The target is the gamma subunit of an NAD-dependent formate dehydrogenase from Actinomycetota: MARAGRQQTEELTPRSARAEITREIAGRHAGERGPLLPILHAVQREHGYVADEDVAEVADVLNLSVAEVHGTVSFYHDFRRTPAPEHTVEVCRAEACQAVGAAELYAAAQDRFAGRHDVEVREIFCFGNCALGPSASVDGRLRGRVTAEDLAAAERGWTP

The starting design is a 63-residue minibinder: SFFEGMSDDEILDFLEKELFPMLLEQYFEAEESGDEEAMKIIKEIFPRYLDLYEKVLERLRNQ

The two are predicted to dock like this:
């Protein structure tokens, strides 16, 4: 008796609103050539990051393994696995920027913002225009000739 | 280069069916064996091929 019933009620658990949106996005692209990356970009645009929940839903819709989708999200620099912090500092680490002090700037940024949960320090690679290096961006605004003092000035402009 | 003479579809197929599965498999093997250097190399290489994949895909879709 009863053992012939549904043993996978967890599979019948209602999807979250997030999961429903992610499946809708995946469904819109599923018939296209190479749909995975376009889907992941759209998921990140919608939610700000790609959560484990999103990986599972995308894998299901596309009939791909979770490992395959997870690998793509984890290895590609374009995707976040957690929400972006309030501020992002990106320092160019391209070869040409190294010649004008990018490594020192990156280290200074890491030191200045160490322990700040609301700030992320990241590496980026510019398209070879480091004549005005070192290049960095703060909250998406790219600048050349960035110094540690410029980072301090940017920090002072943030809401306490 | 390795991709010389390949059409955009052929490049995408190679990346999807050969290269990406190989990189993923090699990463998991390195992770299982604790080979930190191999993991680092794959983390550096994989995004470059994903960039190529996206460029080729966009080119193909705009045809």
């Amino acid at each position: 008796m009863a053992r012939a019933g549904r043993q996978q009620t967890e599979e019948l658990t209602p999807r979250s609103a997030r999961a429903e949106i992610t499946r809708e996005i995946a469904g819109r692209h599923a018939g296209e050539r190479g749909p995975l990356l376009p889907i992941l970009h759209a998921v990140q645009r919608e939610h700000g990051y790609v959560a484990d929940e999103d990986v599972a839903e995308v894998a299901d819709v596309l009939n791909l393994s979770v490992a395959e989708v997870h690998g793509t999200v984890s290895f590609y620099h374009d995707f976040r696995r957690t929400p972006a912090p309030e501020h992002t500092v990106e320092v160019c680490r391209a070869e040409a920027c190294q010649a004008v002090g990018a490594a020192e700037l990156y280290a200074a940024a890491q030191d200045r913002f160490a322990g700040r949960h609301d700030v992320e320090v990241r590496e980026i690679f510019c398209f070879g225009n480091c004549a005005l290096g070192p290049s960095a961006s703060v909250d998406g605004r790219l600048r050349g000739r960035v110094t540690a003092e410029d980072l301090a000035a940017a920090e002072r402009g943030w809401t306490p | 280069s390795f991709f010389e003479g390949m059409s955009d579809d052929e490049i995408l197929d190679f990346l999807e069916k050969e290269l990406f599965p190989m990189l993923l498999e090699q990463y998991f093997e390195a992770e299982e064996s604790g080979d930190e250097e191999a993991m680092k190399i794959i983390k550096e290489i994989f995004p470059r091929y994903l960039d190529l994949y996206e460029k080729v895909l966009e080119r193909l879709r705009n045809q």

The site runs from the target's charged Glu32 and Arg33, past Leu37 and the aromatic pair Phe75 and Tyr76, to loops bearing Arg93, Phe125 and Phe127. The binder meets it with two helices. All structures and outcomes here are computed, and none has been confirmed by experiment.

What happens when the binder receives D13G in helix 1, with L50I and R61K in helix 2?

Prediction: The modelled interface deteriorates. Asp13 and Arg61 originally form salt bridges with the target's Arg33 and Glu32 respectively, and Leu50 rests on its Tyr76. The variant cannot be placed reliably, and no single edit can be blamed.

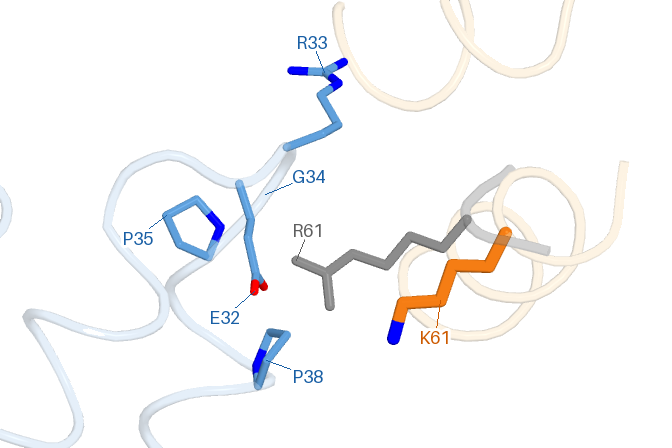
R61K overlaid on the earlier pose, with the old side chain gray, the new one orange, and target residues including Glu32 and Arg33 blue. The close-ups each come from a single predicted structure, whose polar contacts are dashed; the text follows the consensus of the predictions, so the two can differ.

What does P47H do in helix 2?

Prediction: It makes the modelled interface deteriorate. Pro47 only grazes the target's Phe75, Tyr76 and His77. Histidine's ring may fit poorly there, though the variant's position is too uncertain to tell.

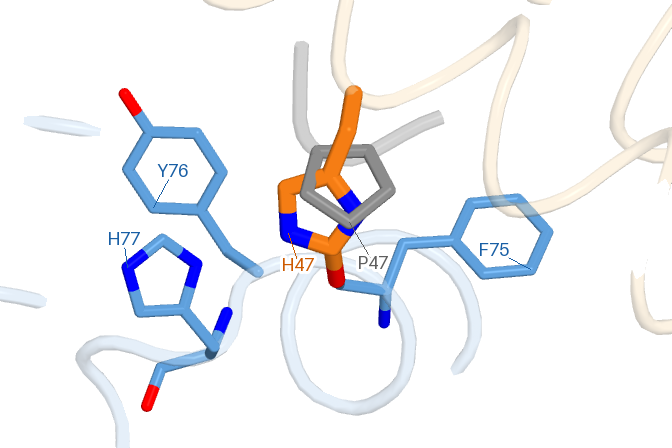
P47H beside target Phe75, Tyr76 and His77.

How about E54I, further along that helix?

Prediction: Again the modelled interface deteriorates. Glu54 hydrogen-bonds to the target's His41 and Tyr76. Isoleucine's side chain cannot, which may explain why no dependable pose emerges.

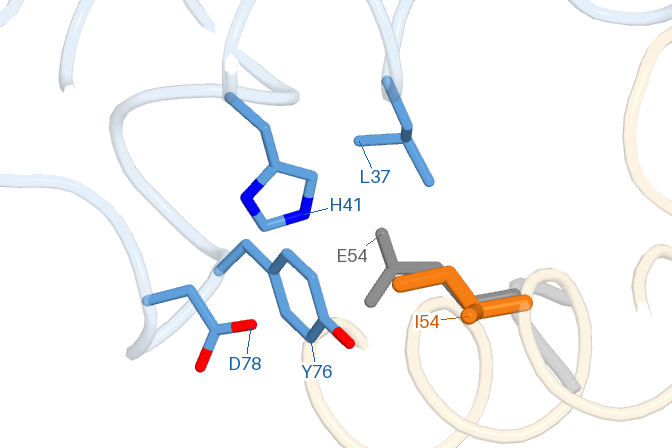
E54I on the earlier pose, near target His41 and Tyr76.

What comes of L50F?

Prediction: The modelled interface deteriorates. Leu50 lies against the target's Tyr76, while the variant has no clear placement. A rigid ring may be too bulky for this spot.

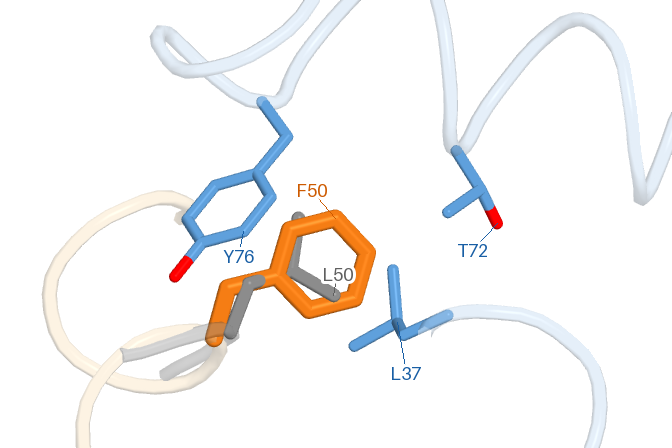
L50F on the earlier pose, near target Leu37, Thr72 and Tyr76.

How does K40R fare in helix 2?

Prediction: The modelled interface improves, and the edit is kept. Lys40 has no lasting partner, whereas arginine reaches the target's Gln98 and Phe125, perhaps helped by its broad, flat tip. The binder's Glu44 also settles against Phe125.

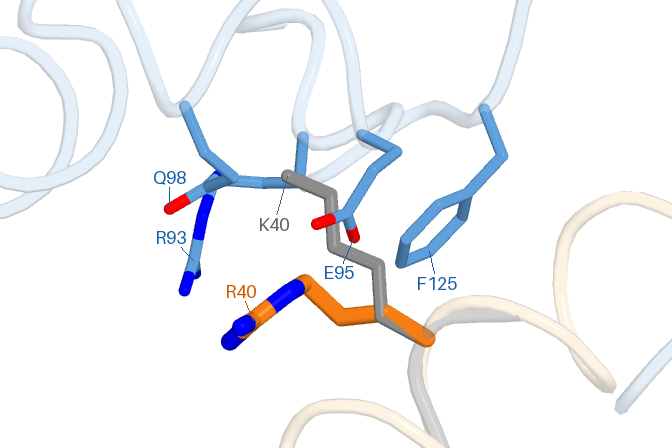
K40R in the new pose, with target Gln98 and Phe125.

What if position 47 takes the edit P47N?

Prediction: The modelled interface improves greatly, so Asn47 joins Arg40 in the best design so far. Where proline only brushes the surface, asparagine hydrogen-bonds to the backbone of the target's Phe75 and His77, and to the His77 side chain. Its compact amide appears well suited to reaching these polar groups amid the target's Tyr76, Phe125 and Phe127. The binder's Arg40 also gains a hydrogen bond to the target's Arg93 backbone.

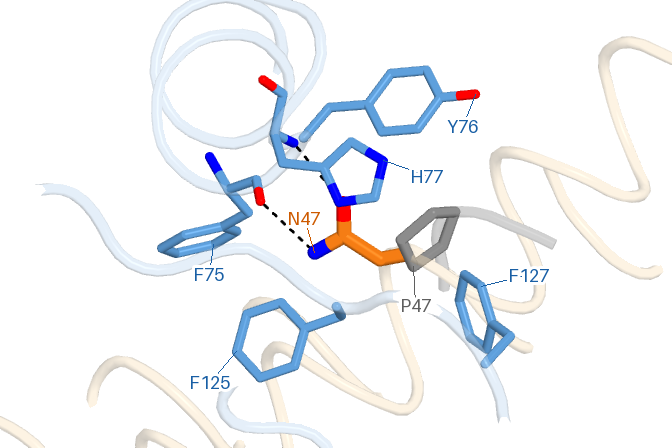
P47N among target Phe75, Tyr76, His77, Phe125 and Phe127.

And N47M at the same position?

Prediction: The modelled interface deteriorates sharply. Methionine touches the same aromatic residues but loses asparagine's hydrogen bonds, suggesting that filling the space is not enough. The binder's Asp51 and Glu54 also lose hydrogen bonds, to target Tyr76 and His41 respectively.

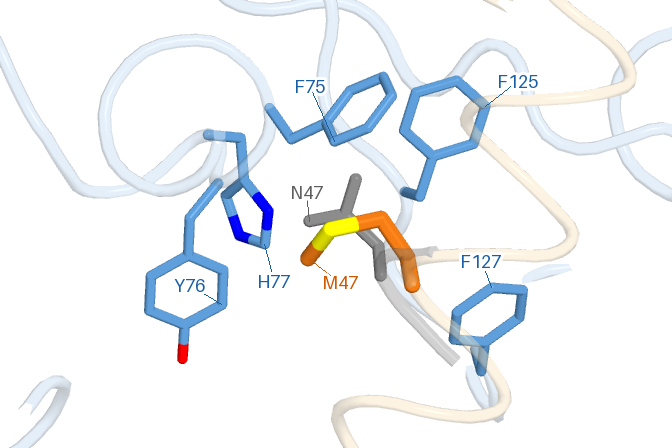
N47M with target Tyr76, His77, Phe125 and Phe127.

What follows from L24Q in helix 1, plus D51T and Y53G in helix 2?

Prediction: A large deterioration of the modelled interface. Beforehand, Leu24 covers target Gly71 and Phe75, Asp51 hydrogen-bonds to target Tyr76, and Tyr53 leans on target Leu37. Lost hydrophobic contact may matter, but the new pose is uncertain and the edits cannot be separated.

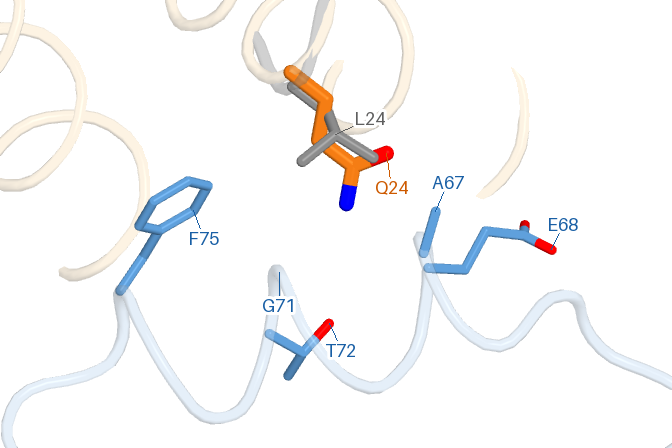
L24Q on the earlier pose, near target Gly71 and Phe75.

How do Q26E, D51H and R61K work together?

Prediction: The modelled interface improves, and all three are carried forward. His51 trades aspartate's hydrogen bond to target Tyr76 for contact with target Phe127, and removes a negative charge near the target's Asp78. Lys61 forms a salt bridge with target Glu32, where Arg61 by now only skims target Pro38. Position 26, in helix 1, has no consistent contact either way. The credit cannot be assigned to any one edit.

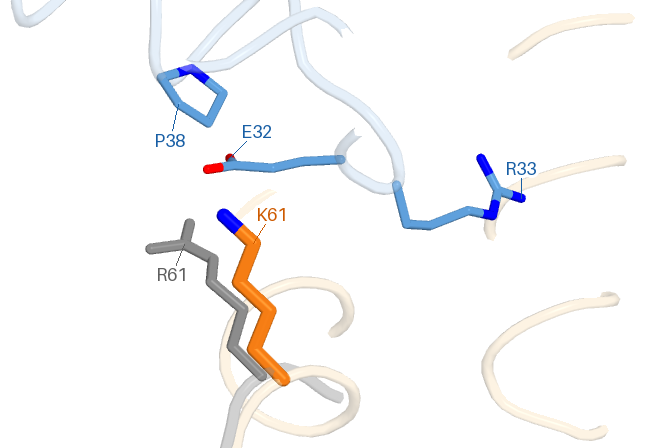
R61K with target Glu32, Arg33 and Pro38.

What is the effect of F28Y in helix 1?

Prediction: The modelled interface is essentially unchanged, so Phe28 stays. Phenylalanine has no stable contact at this stage, and tyrosine only grazes the target helix from Ala67 to Phe75.

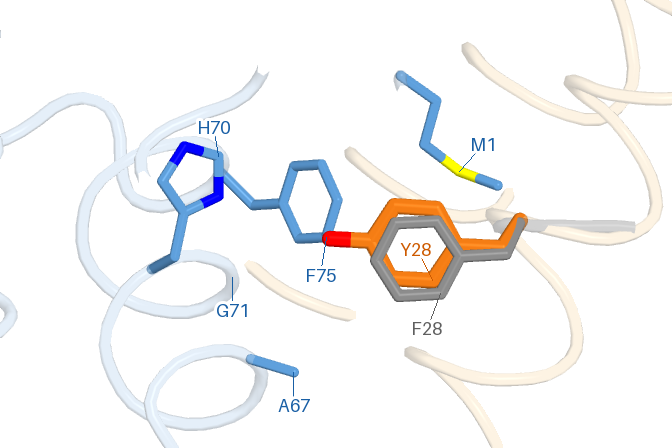
F28Y near target Ala67, His70, Gly71 and Phe75.

What about reversing a charge in helix 1 with E16R?

Prediction: The modelled interface deteriorates severely. Glu16 forms a salt bridge with the target's Arg33, so arginine probably turns attraction into repulsion. The variant finds no reliable placement.

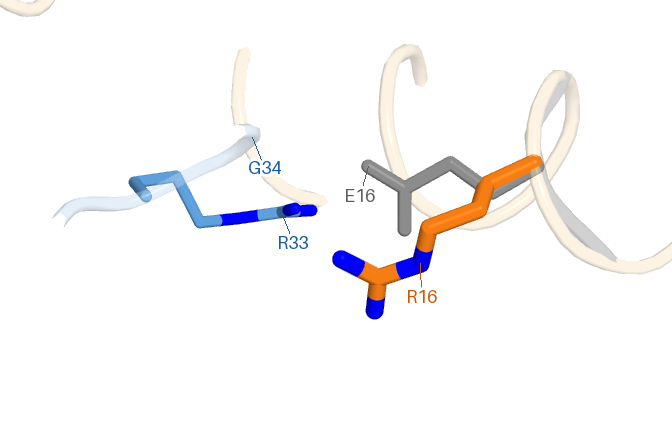
E16R on the earlier pose, near target Arg33 and Gly34.

What happens when Y27G removes a ring from helix 1?

Prediction: The modelled interface improves, and Gly27 is kept. Tyr27 rests on the target's Phe75, which glycine hardly reaches. However, the binder's Leu24 gains contact with target Glu68 and Gly71, and its Phe28 with target Ala67. Removing the bulk may let these neighbours sit closer.

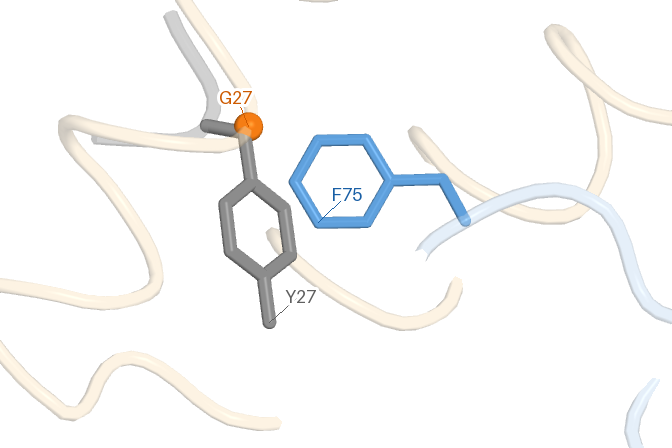
Y27G beside target Phe75.

How does N47F compare with the best design so far?

Prediction: The modelled interface deteriorates. Like methionine, phenylalanine keeps the aromatic neighbours but gives up the hydrogen bonds to the target backbone, again pointing to a need for a small polar group.

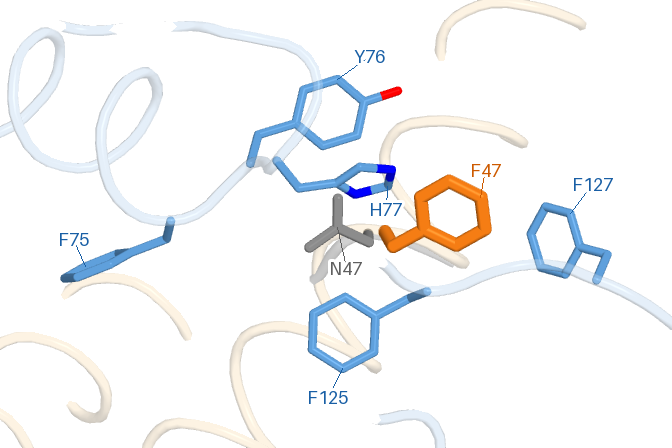
N47F with target Tyr76, His77, Phe125 and Phe127.

What if L24I comes with two reversions, N47P and H51D?

Prediction: The modelled interface deteriorates greatly. Ile24 loses target Phe75, Pro47 loses the backbone hydrogen bonds, and Asp51 exchanges target Phe127 for a hydrogen bond to target Tyr76. Earlier results make the loss of Asn47 a likely contributor, though this design does not isolate it.

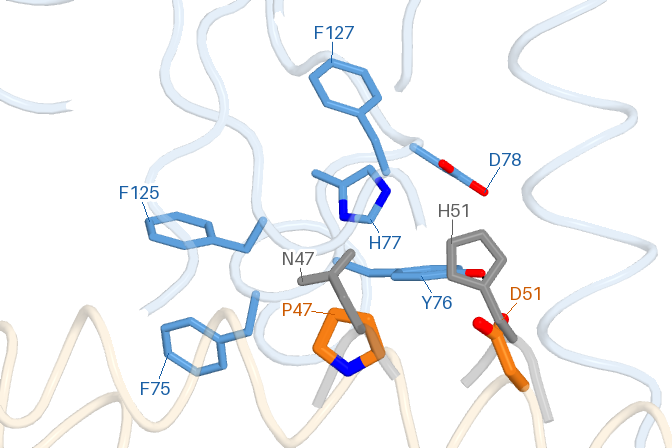
N47P and H51D with target Tyr76, His77, Asp78 and Phe127.

What does D13E change in helix 1?

Prediction: The modelled interface holds about level, and Asp13 remains. The longer glutamate loses the salt bridge to the target's Arg33, so that bridge seems dispensable.

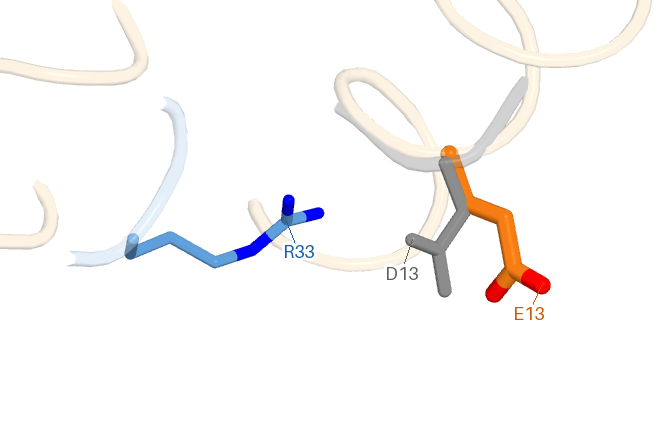
D13E beside target Arg33.

Where do L50F, L57E and K61R, all in helix 2, lead?

Prediction: The modelled interface deteriorates. The binder adopts a different pose, with position 50 leaving target Leu37 and Tyr76 for His41, Asp78 and Phe79. Positions 57 and 61 leave the target's stretch from Glu32 to Pro38 for its Arg45, which pairs with Glu57 but sits near the like-charged Arg61. Each edit's share is unclear.

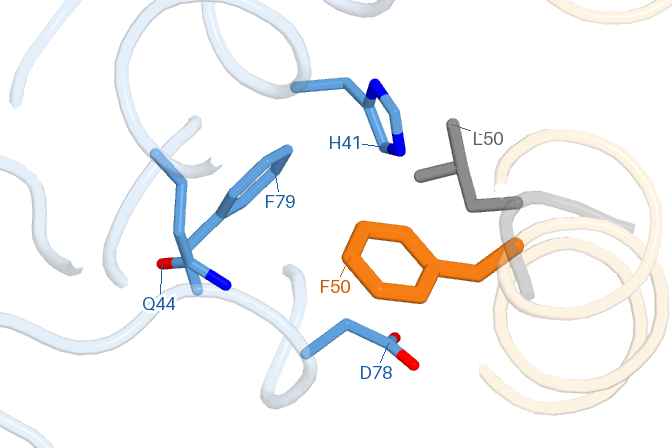
L50F in the new pose, with target His41, Asp78 and Phe79.

How does K43W play out in helix 2?

Prediction: It leads the modelled interface to deteriorate. Tryptophan adds a hydrogen bond to the target's Phe75 backbone but gives up lysine's salt bridge to target Glu123. The binder's Arg40 takes up that bridge and loses its bond to the target's Arg93 backbone, apparently a poor trade.

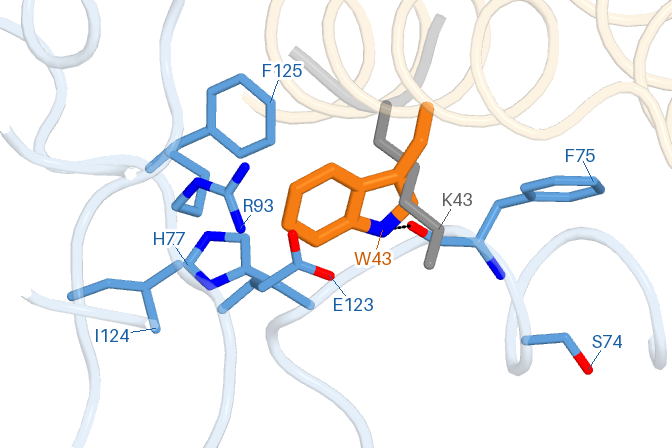
K43W with target Phe75, Arg93, Glu123 and Phe125.

And L12M in helix 1?

Prediction: The modelled interface stays much the same, and Leu12 is retained. Both hydrophobic side chains lie against the target's Arg33.

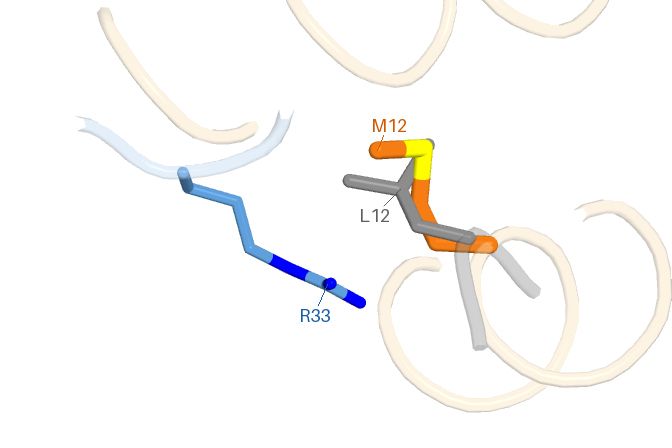
L12M beside target Arg33.

What results from D9V, a turn earlier?

Prediction: Little changes in the modelled interface, so Asp9 stays. Valine gives up the salt bridge to the target's Arg33, perhaps tolerated because the binder still has Asp13 and Glu16 nearby.

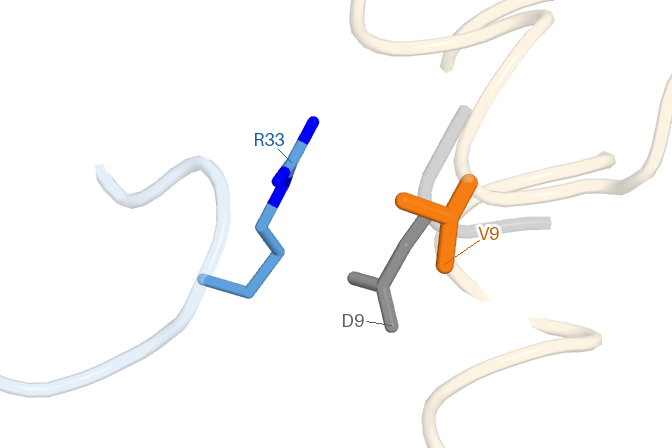
D9V beside target Arg33.

The best design overall carries Q26E, Y27G, K40R, P47N, D51H and R61K, and its confidently modelled interface is greatly improved over the start: SFFEGMSDDEILDFLEKELFPMLLEEGFEAEESGDEEAMRIIKEIFNRYLHLYEKVLERLKNQ

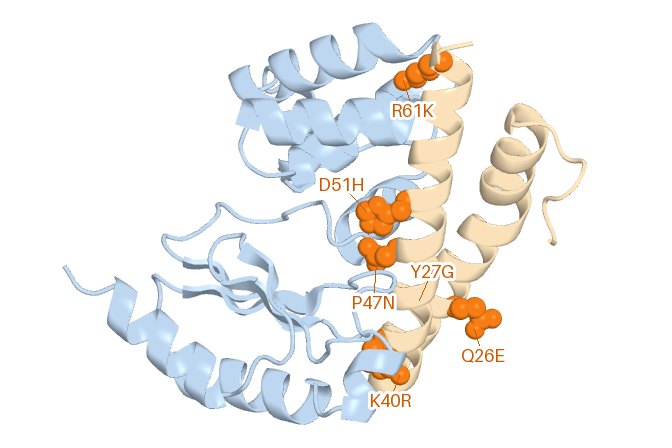
The final complex, with the target pale blue, the binder pale orange and side chains that differ from the start as orange spheres.

For this target, the predictions most clearly favor asparagine at binder position 47, where it hydrogen-bonds to the backbone of target Phe75 and His77. Nearby on the binder, they favor arginine at 40, reaching target Arg93 and Gln98, and lysine at 43, paired with target Glu123. Glycine is preferred to tyrosine at 27, with the binder's Leu24, Phe28 and Phe46 providing hydrophobic cover for target Phe75.

Across the rest of the site, they favor leucine at 50, a hydrogen-bonding glutamate at 54, and an acidic residue at 16 facing target Arg33. Binder positions 9, 12 and 13 tolerate the single edits tried, while His51 and Lys61 are supported only as part of a group. The things to avoid are a positive charge at 16, proline or bulky side chains at 47, large rings at 43 or 50, and a hydrophobic replacement at 54.